The target was a DUF2087 domain-containing protein.

Target sequence: MRYHYTEQEKENVVTNFMENNKVTKVPAKEKKKYILLAEFITRFEQGKIYTEKEINAELLKVYPTGEYVEQRRYLITFSFFKRTSDGSQYWLNLEE

Starting minibinder sequence: MSKIVYSYDEAEKILEKFFKEQGDETKKQVYLYFDEFMSYRRDRGIPWTEEDMYEFLKRKLNQ

Predicted structure:
Amino acid sequence: MRYHYTEQEKENVVTNFMENNKVTKVPAKEKKKYILLAEFITRFEQGKIYTEKEINAELLKVYPTGEYVEQRRYLITFSFFKRTSDGSQYWLNLEE
Amino acid sequence: MSKIVYSYDEAEKILEKFFKEQGDETKKQVYLYFDEFMSYRRDRGIPWTEEDMYEFLKRKLNQ
């Protein structure tokens, strides 16, 4: 777990950066990016393999269209997901 | 001279190097072009080098 955060910190980030279950703009601070993605990944099933296209589709439901590739990279960088070396398969990091 | 790139992690390091050379104003567009480059070659098993990515990205930015 890269960042520890409270329910109040989560609620503040959601209030400031989301509207109607969509991210309205991506925060500049890394901890806030982390918190938003921690909420985003609750939509995925542990133990399931996803294609890159499936990850992209879910990101596009939540993040602005121009953001999804960078946010997909953060899923790996923040250790929320693992992927194959060629990027064809993604899965939740089961340490939680 | 040119080294074939085998991993997504290495590809993303090359992309970050490209960003240092290009400035911030095109970053979001460059991410989209990067995704296009990677998915095309992955779907077809086409080997590629750092020069291939640079050439593709520069060409797309100059459209």
């Amino acid at each position: 777990m890269r960042y520890h955060y409270t329910e109040q910190e989560k609620e503040n980030v959601v209030t400031n950066f989301m509207e109607n279950n969509k991210v309205t703009k991506v925060p500049a601070k890394e901890k806030k990016k982390y918190i938003l993605l921690a909420e985003f990944i609750t939509r995925f099933e542990q133990g399931k393999i996803y294609t890159e296209k499936e990850i992209n589709a879910e990101l596009l439901k939540v993040y602005p269209t121009g953001e999804y590739v960078e946010q997909r990279r953060y899923l790996i960088t923040f250790s929320f997901f693992k992927r194959t070396s060629d990027g064809s398969q993604y899965w939740l990091n089961l340490e939680e | 001279m040119s080294k074939i790139v085998y991993s997504y992690d290495e590809a993303e390091k090359i992309l970050e190097k490209f960003f240092k050379e290009q400035g911030d104003e095109t970053k979001k567009q460059v991410y989209l072009y990067f995704d296009e480059f990677m998915s095309y070659r992955r779907d077809r098993g086409i080997p590629w080098t750092e020069e291939d990515m640079y050439e593709f990205l520069k060409r797309k930015l100059n459209q």

All structures and outcomes here were computed rather than measured, so real binding may differ.

## Trial 1: Glu12Asp and Glu16Asp

Two acidic side chains on the binder's first helix were shortened. Glu12 had rested against target Arg73 and formed a salt bridge with target Arg83, while Glu16 paired with Arg73. Adding both mutations was predicted to make binding tighter, and this became the working design.

Both salt bridges survived. Asp12 added a salt bridge and a backbone hydrogen bond to Arg73, and binder Leu15 settled against that arginine. The shorter acids probably fitted this basic patch better, though neither was tested alone.

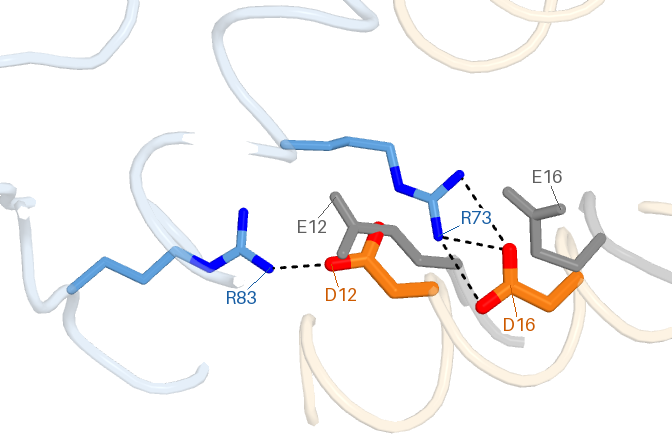
Glu12Asp and Glu16Asp beside target Arg73 and Arg83, with old side chains gray, new ones orange and target residues blue. These views use one predicted model apiece and draw its polar contacts as dashes; the description keeps to bonds found in a majority of the models.

## Trial 2: Phe19Asp

Further along the first helix, Phe19 only grazed target Arg73. Phe19Asp, when placed in the working design, left predicted binding where it was and was not kept. The aspartate found no steady partner, suggesting that it sat too far out to use the arginine's charge.

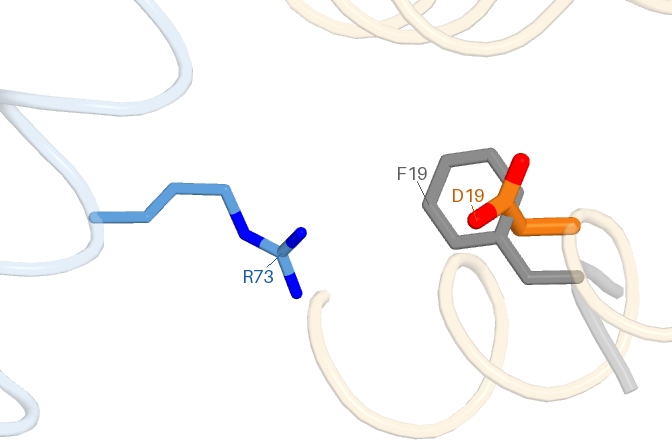
Phe19Asp with target Arg73.

## Trial 3: Tyr31Trp

On the binder's second helix, Tyr31 lay against target Val69, Glu70 and Arg73 and hydrogen-bonded to that arginine. Once Tyr31Trp was made, predicted recognition of the target improved greatly, and the mutation was carried forward.

Tryptophan touched the same residues without the hydrogen bond, and binder Leu15 eased away from Arg73. The broader ring may have covered the valine and its neighbors' aliphatic stems more snugly.

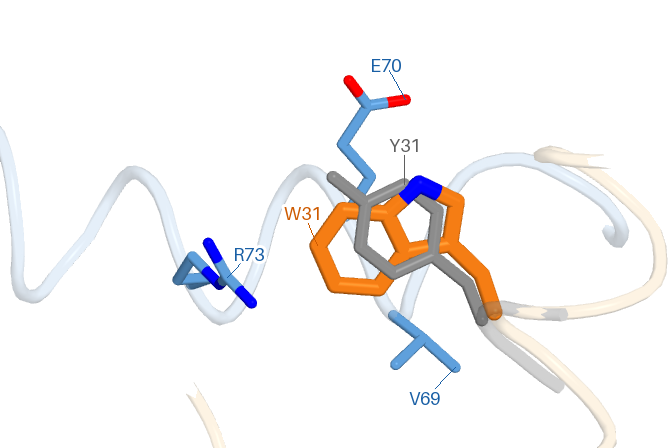
Tyr31Trp with target Val69, Glu70 and Arg73.

## Trial 4: Lys3Glu and Glu25Ser

Lys3 and Glu25 sat in binder loops, with no lasting target contact. With Lys3Glu and Glu25Ser, modelled binding held steady. Neither replacement engaged the target, which probably explained the indifference, and neither was kept.

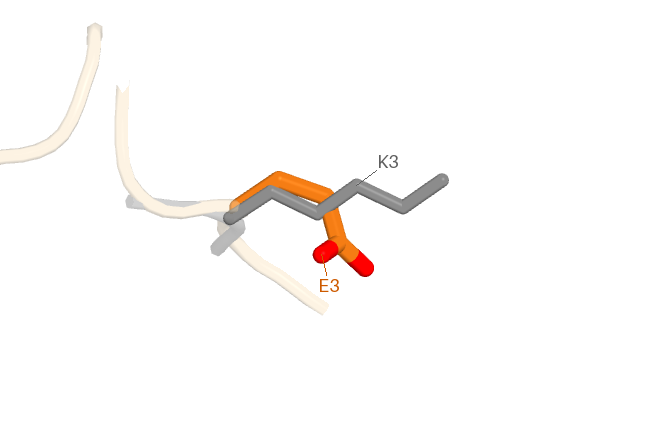
Lys3Glu, with no target residue close enough to draw.

## Trial 5: Tyr8Glu and Leu15Gln

In the first helix, Tyr8 hydrogen-bonded to target Glu52 and Arg72, leaned on Glu52, Arg83 and Gly87, and bonded backbone to backbone with Ser85. Leu15 brushed target Arg73. Adding Tyr8Glu and Leu15Gln was expected to make binding far weaker, so both were dropped.

Glu8 kept the backbone link and gained a salt bridge to Arg83, but lost the tyrosine's side-chain hydrogen bonds and brought negative charge near Glu52. Gln15 hardly reached Arg73. Ring loss and repulsion were plausible causes, though Gln15 may have contributed.

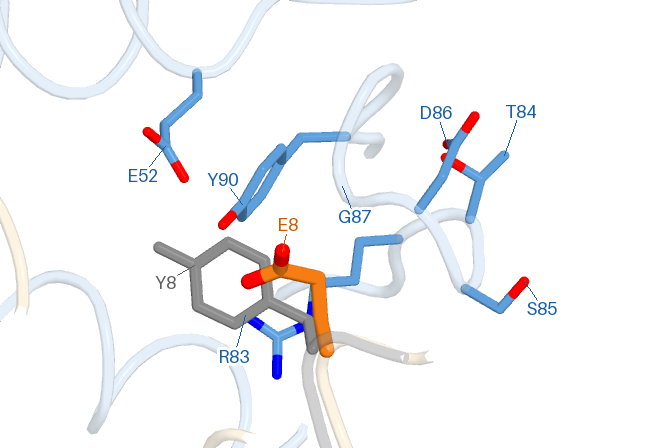
Tyr8Glu among target residues including Glu52, Arg83 and Ser85.

## Trial 6: Asp24Leu and Trp31Met

Binder loop residue Asp24 had no stable target partner, while Trp31 covered target Val69, Glu70 and Arg73. Asp24Leu and Trp31Met, when placed in the working design, shifted predicted binding sharply for the worse and were discarded.

Leu24 stayed clear of the target and Met31 touched the same residues as tryptophan, so the contacts did not explain the loss. Flexible methionine may have fitted less well, or the loop may have suffered.

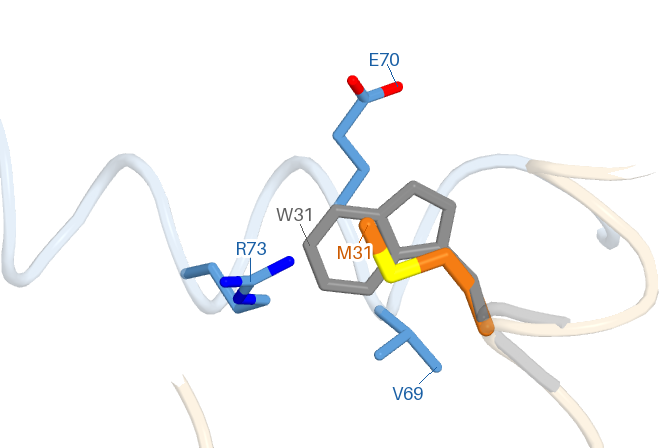
Trp31Met with target Val69, Glu70 and Arg73.

## Trial 7: Asp16Glu and Trp31Gln

Binder Asp16 paired with target Arg73, part of the patch beneath Trp31. When Asp16Glu and Trp31Gln were made, computed recognition continued essentially unaltered, and the working design stayed as it was.

Glu16 kept the salt bridge, and Gln31 touched target Val69 while hydrogen-bonding to Glu70 and Arg73. Binder Leu15 and Leu32 gained contacts as Asp12 and Arg42 lost some. The new polar bonds may have compensated for the missing ring.

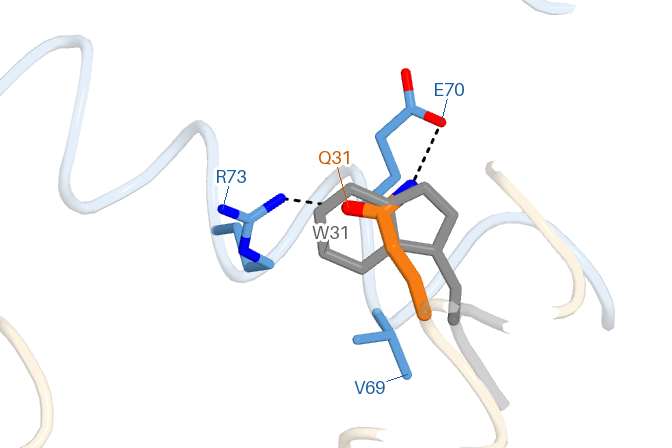
Trp31Gln with target Val69, Glu70 and Arg73.

## Trial 8: Asp12Thr

Binder Asp12 formed salt bridges with both Arg73 and Arg83 of the target. With Asp12Thr, predicted binding weakened drastically, and the aspartate was retained. The variant could not be placed reliably on the target, so its contacts were unknown. Neutral threonine cannot form salt bridges, making the lost charge a likely cause.

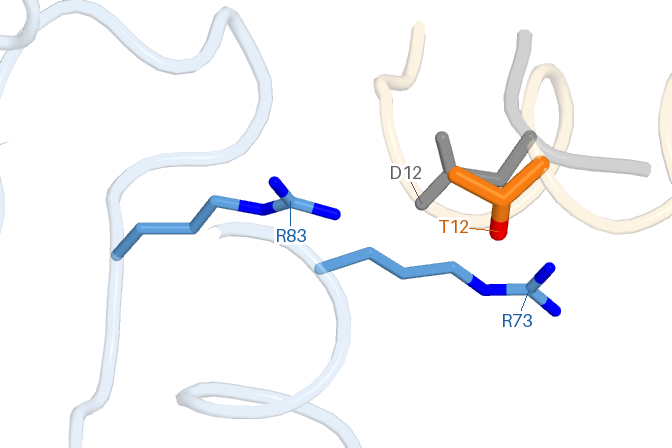
Asp12Thr with target Arg73 and Arg83.

## Trial 9: Asp12Trp and Asp35Gln

Binder Asp12 linked target Arg73 and Arg83. On the second helix, Asp35 paired with target Arg72, hydrogen-bonded to Tyr68 and touched Val69, close to the like-charged Glu52. Adding Asp12Trp and Asp35Gln was predicted to make binding much weaker, and neither was kept.

No dependable arrangement of the complex emerged. Removing acids that faced arginines probably hurt, but the share due to Asp35Gln was unclear.

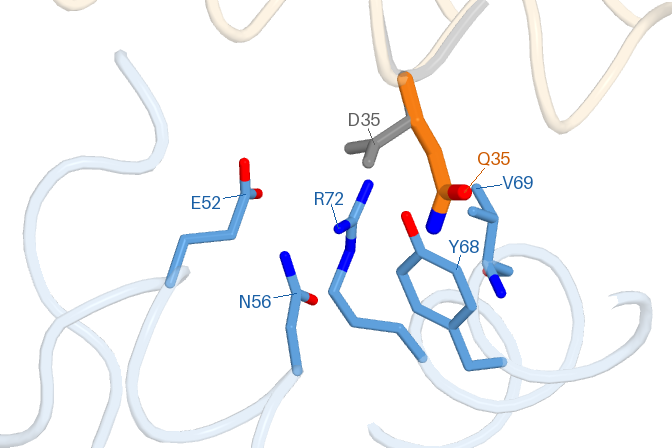
Asp35Gln laid onto the earlier design's pose, with target Glu52, Asn56, Tyr68, Val69 and Arg72.

## Trial 10: Tyr8Ser and Arg42Gln

Binder Tyr8 reached target Glu52, Arg72 and Arg83, while Arg42, on the second helix, formed a salt bridge with Glu52. Tyr8Ser and Arg42Gln, when placed in the working design, gave a large unfavorable shift in modelled binding and were set aside.

The binder's position became uncertain. Serine presumably lacked the ring's reach and glutamine the arginine's charge, though their effects could not be separated.

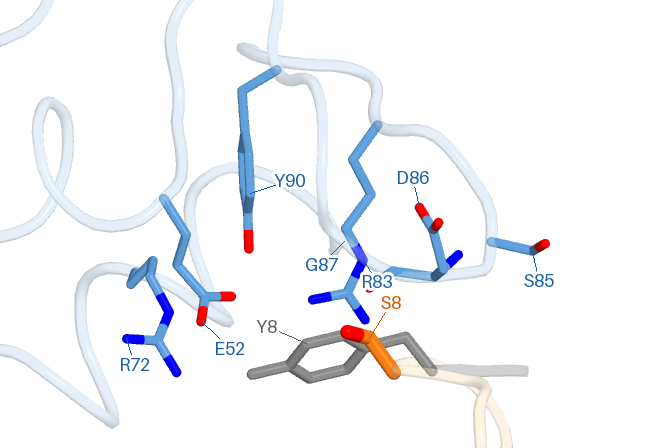
Tyr8Ser among target residues including Glu52, Arg72 and Arg83.

## Trial 11: Leu15Gln

Binder Leu15 only skimmed target Arg73. When Leu15Gln was made alone, predicted recognition deteriorated, so leucine stayed. Gln15 actually gained a hydrogen bond to Arg73, leaving the contacts at odds with the result. An exposed hydrogen bond may not repay the cost of displacing water.

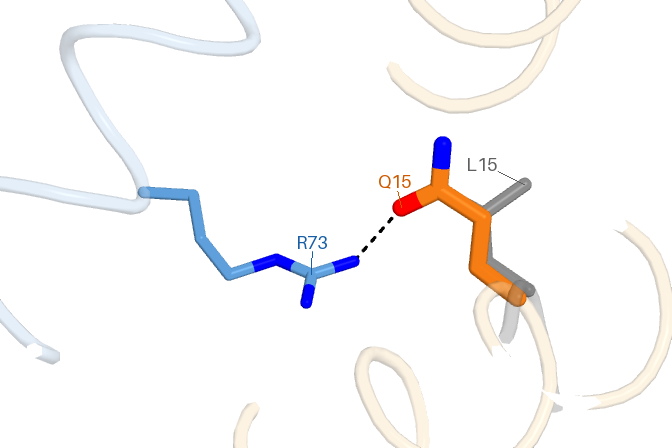
Leu15Gln with target Arg73.

## Trial 12: Asp12Glu and Trp31Asn

Binder Asp12 held target Arg73 and Arg83, and Trp31 lay across target Val69, Glu70 and Arg73. With Asp12Glu and Trp31Asn, computed binding weakened, and the pair was dropped.

Glu12 kept both salt bridges but lost the backbone hydrogen bond. Asn31 still touched Val69 and Glu70, but traded packing against Arg73 for a hydrogen bond. Either mutation could have loosened the fit around that arginine.

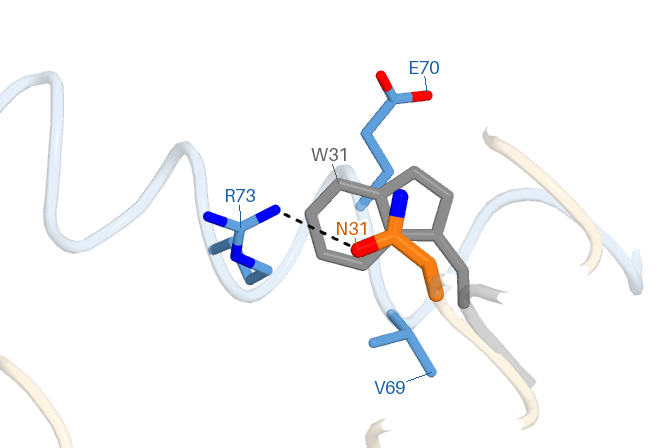
Trp31Asn with target Val69, Glu70 and Arg73.

## Trial 13: Thr26Val and Met38Val

Neither Thr26, in a binder loop, nor Met38, on the second helix, consistently touched the target. Adding Thr26Val and Met38Val was expected to make binding tighter, and both joined the working design.

The valines made no steady target contact either. However, binder Arg42 gained hydrogen bonds to the backbone of target Asp86 and Gly87, while it and binder Tyr8 loosened their contact with target Glu52. The benefit was probably indirect, perhaps because a smaller residue 38 let Arg42 reposition, but neither mutation was isolated.

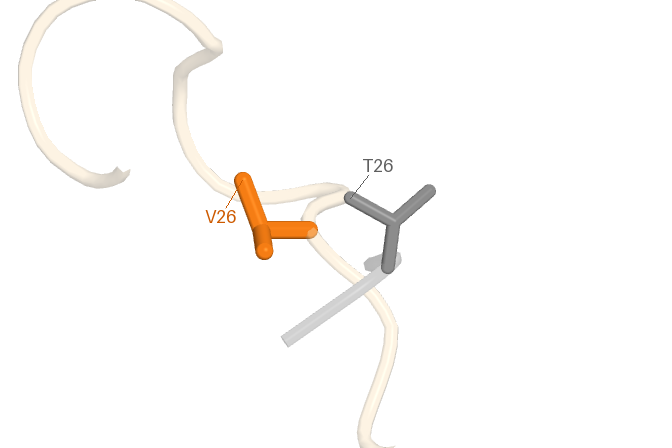
Thr26Val, with no target residue near enough to show.

## Trial 14: Asp12Glu and Trp31Asn again

In the updated working design, Asp12 still bridged target Arg73 and Arg83, and Trp31 still covered target Val69, Glu70 and Arg73. Asp12Glu and Trp31Asn, when placed in this background, shifted predicted binding very unfavorably and were again rejected.

The local changes matched trial 12, but binder Lys28, Asp35 and Arg42 also lost bonds to target Glu70, Tyr68 and Gly87, respectively. That wider disturbance may have accounted for the larger penalty.

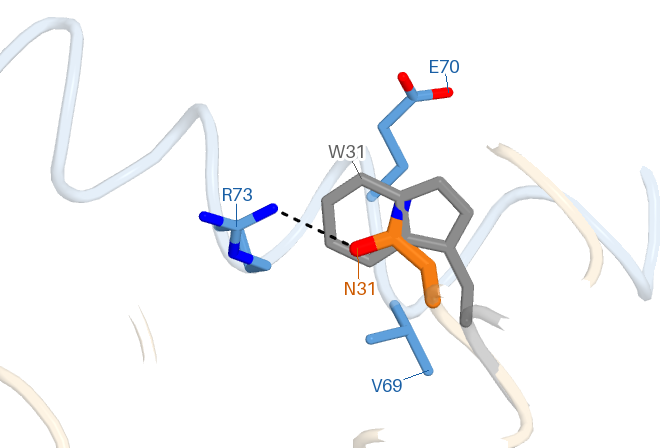
Trp31Asn beside target Val69, Glu70 and Arg73.

## Trial 15: Ser7Asn and Tyr8Lys

Binder loop residue Ser7 lightly brushed target Ser85. Its neighbor Tyr8 hydrogen-bonded to target Arg72 and Ser85 and nestled against Arg83, Asp86 and Gly87. Once Ser7Asn and Tyr8Lys were made, modelled recognition deteriorated severely, and neither was adopted.

The prediction settled on no trustworthy binding position. A positive lysine may have been a poor substitute for a ring near two arginines, although Asn7 could also have mattered.

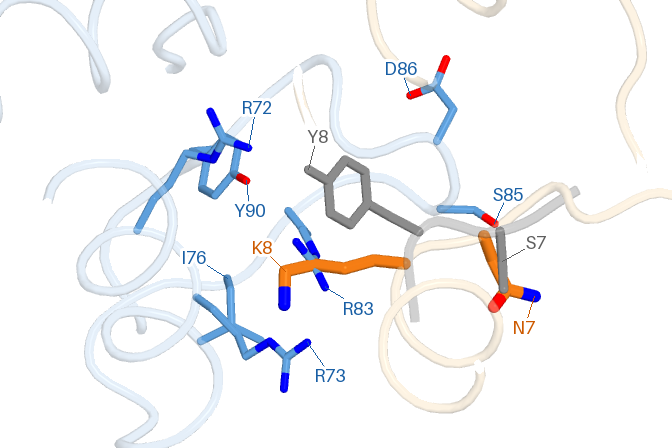
Tyr8Lys and Ser7Asn laid onto the earlier design's pose, with target residues including Arg72, Arg83 and Ser85.

## Trial 16: Asp12Glu and Leu32Ile

Binder Asp12 engaged target Arg73 and Arg83, while Leu32, on the second helix, rested on target Tyr68. With Asp12Glu and Leu32Ile, predicted binding weakened greatly, and the working design was unchanged.

Glu12 again lost the backbone hydrogen bond, and Ile32 still touched Tyr68. These small differences did not explain so large a drop, though isoleucine's branching near the backbone may have suited the helix less well.

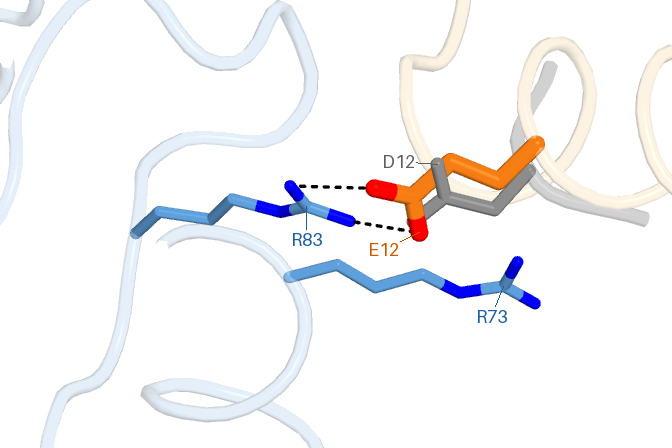
Asp12Glu with target Arg73 and Arg83.

## Trial 17: Asp9Ser and Leu32Val

Asp9, on the binder's first helix, formed a salt bridge with target Arg83, and Leu32 met target Tyr68. Adding Asp9Ser and Leu32Val was predicted to make binding weaker, so both were left out.

Ser9 had no steady partner, and Val32 lost Tyr68 and only grazed target Val69. Either loss may have outweighed the contacts that binder Tyr8 regained with target Glu52.

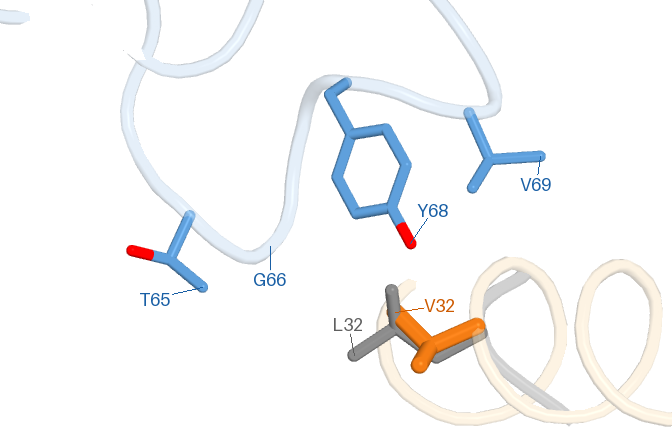
Leu32Val with target Thr65, Gly66, Tyr68 and Val69.

## Trial 18: Ser7Gln and Asp16Thr

Binder Ser7 scarcely reached target Ser85, and Asp16 paired with target Arg73. Ser7Gln and Asp16Thr, when placed in the working design, left computed binding about where it was and were not carried forward.

Gln7 lay against target Ser85 and Asp86 and hydrogen-bonded to the latter's backbone. Thr16 gave up the salt bridge, and binder Asp12 lost part of its hold on Arg73. The gains and losses may have cancelled.

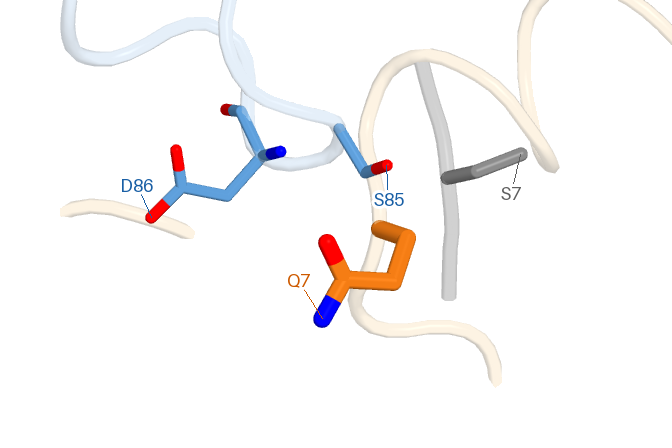
Ser7Gln with target Ser85 and Asp86.

## What the predictions favored

The best design came from trial 13 and carried Glu12Asp, Glu16Asp, Thr26Val, Tyr31Trp and Met38Val. It was predicted to bind far better than the starting design, with a confidently modelled interface.

Final sequence: MSKIVYSYDEADKILDKFFKEQGDEVKKQVWLYFDEFVSYRRDRGIPWTEEDMYEFLKRKLNQ

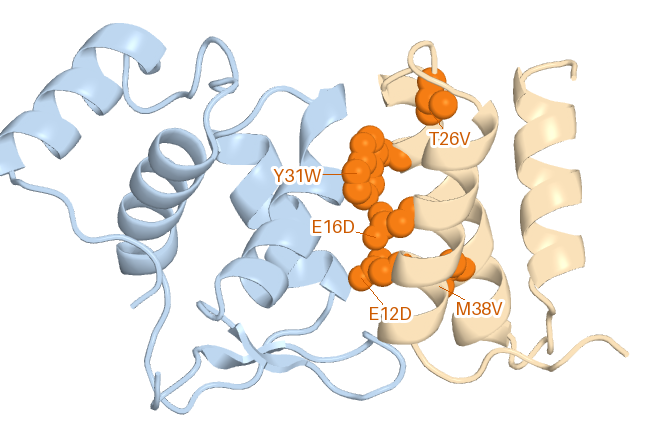
The final complex, with the target pale blue, the binder pale orange and side chains that differ from the start as orange spheres.

The predictions favored acids on the binder's first helix facing target Arg73 and Arg83. Aspartate at position 12 had the clearest support, with Asp9 alongside it and a seemingly more tolerant position 16. They also favored tyrosine at binder position 8, reaching target Arg72 and the loop from Ser85 to Gly87. Every variant that replaced it fared far worse, though each carried a second mutation.

On the second helix, they favored tryptophan at position 31 over target Val69, Glu70 and Arg73, with glutamine a possible alternative when accompanied by Glu16. The best design also kept hydrophobic Leu32 against target Tyr68, acidic Asp35 opposite target Arg72, and basic Arg42 between target Glu52 and the Asp86 loop. Valines at binder positions 26 and 38 helped as a pair, apparently indirectly.

The changes to avoid, according to the predictions, were neutralizing binder position 12 and putting glutamine at 15. Paired mutations also cautioned against glutamate at 12, small or charged residues at 8, methionine or asparagine at 31, and isoleucine or valine at 32.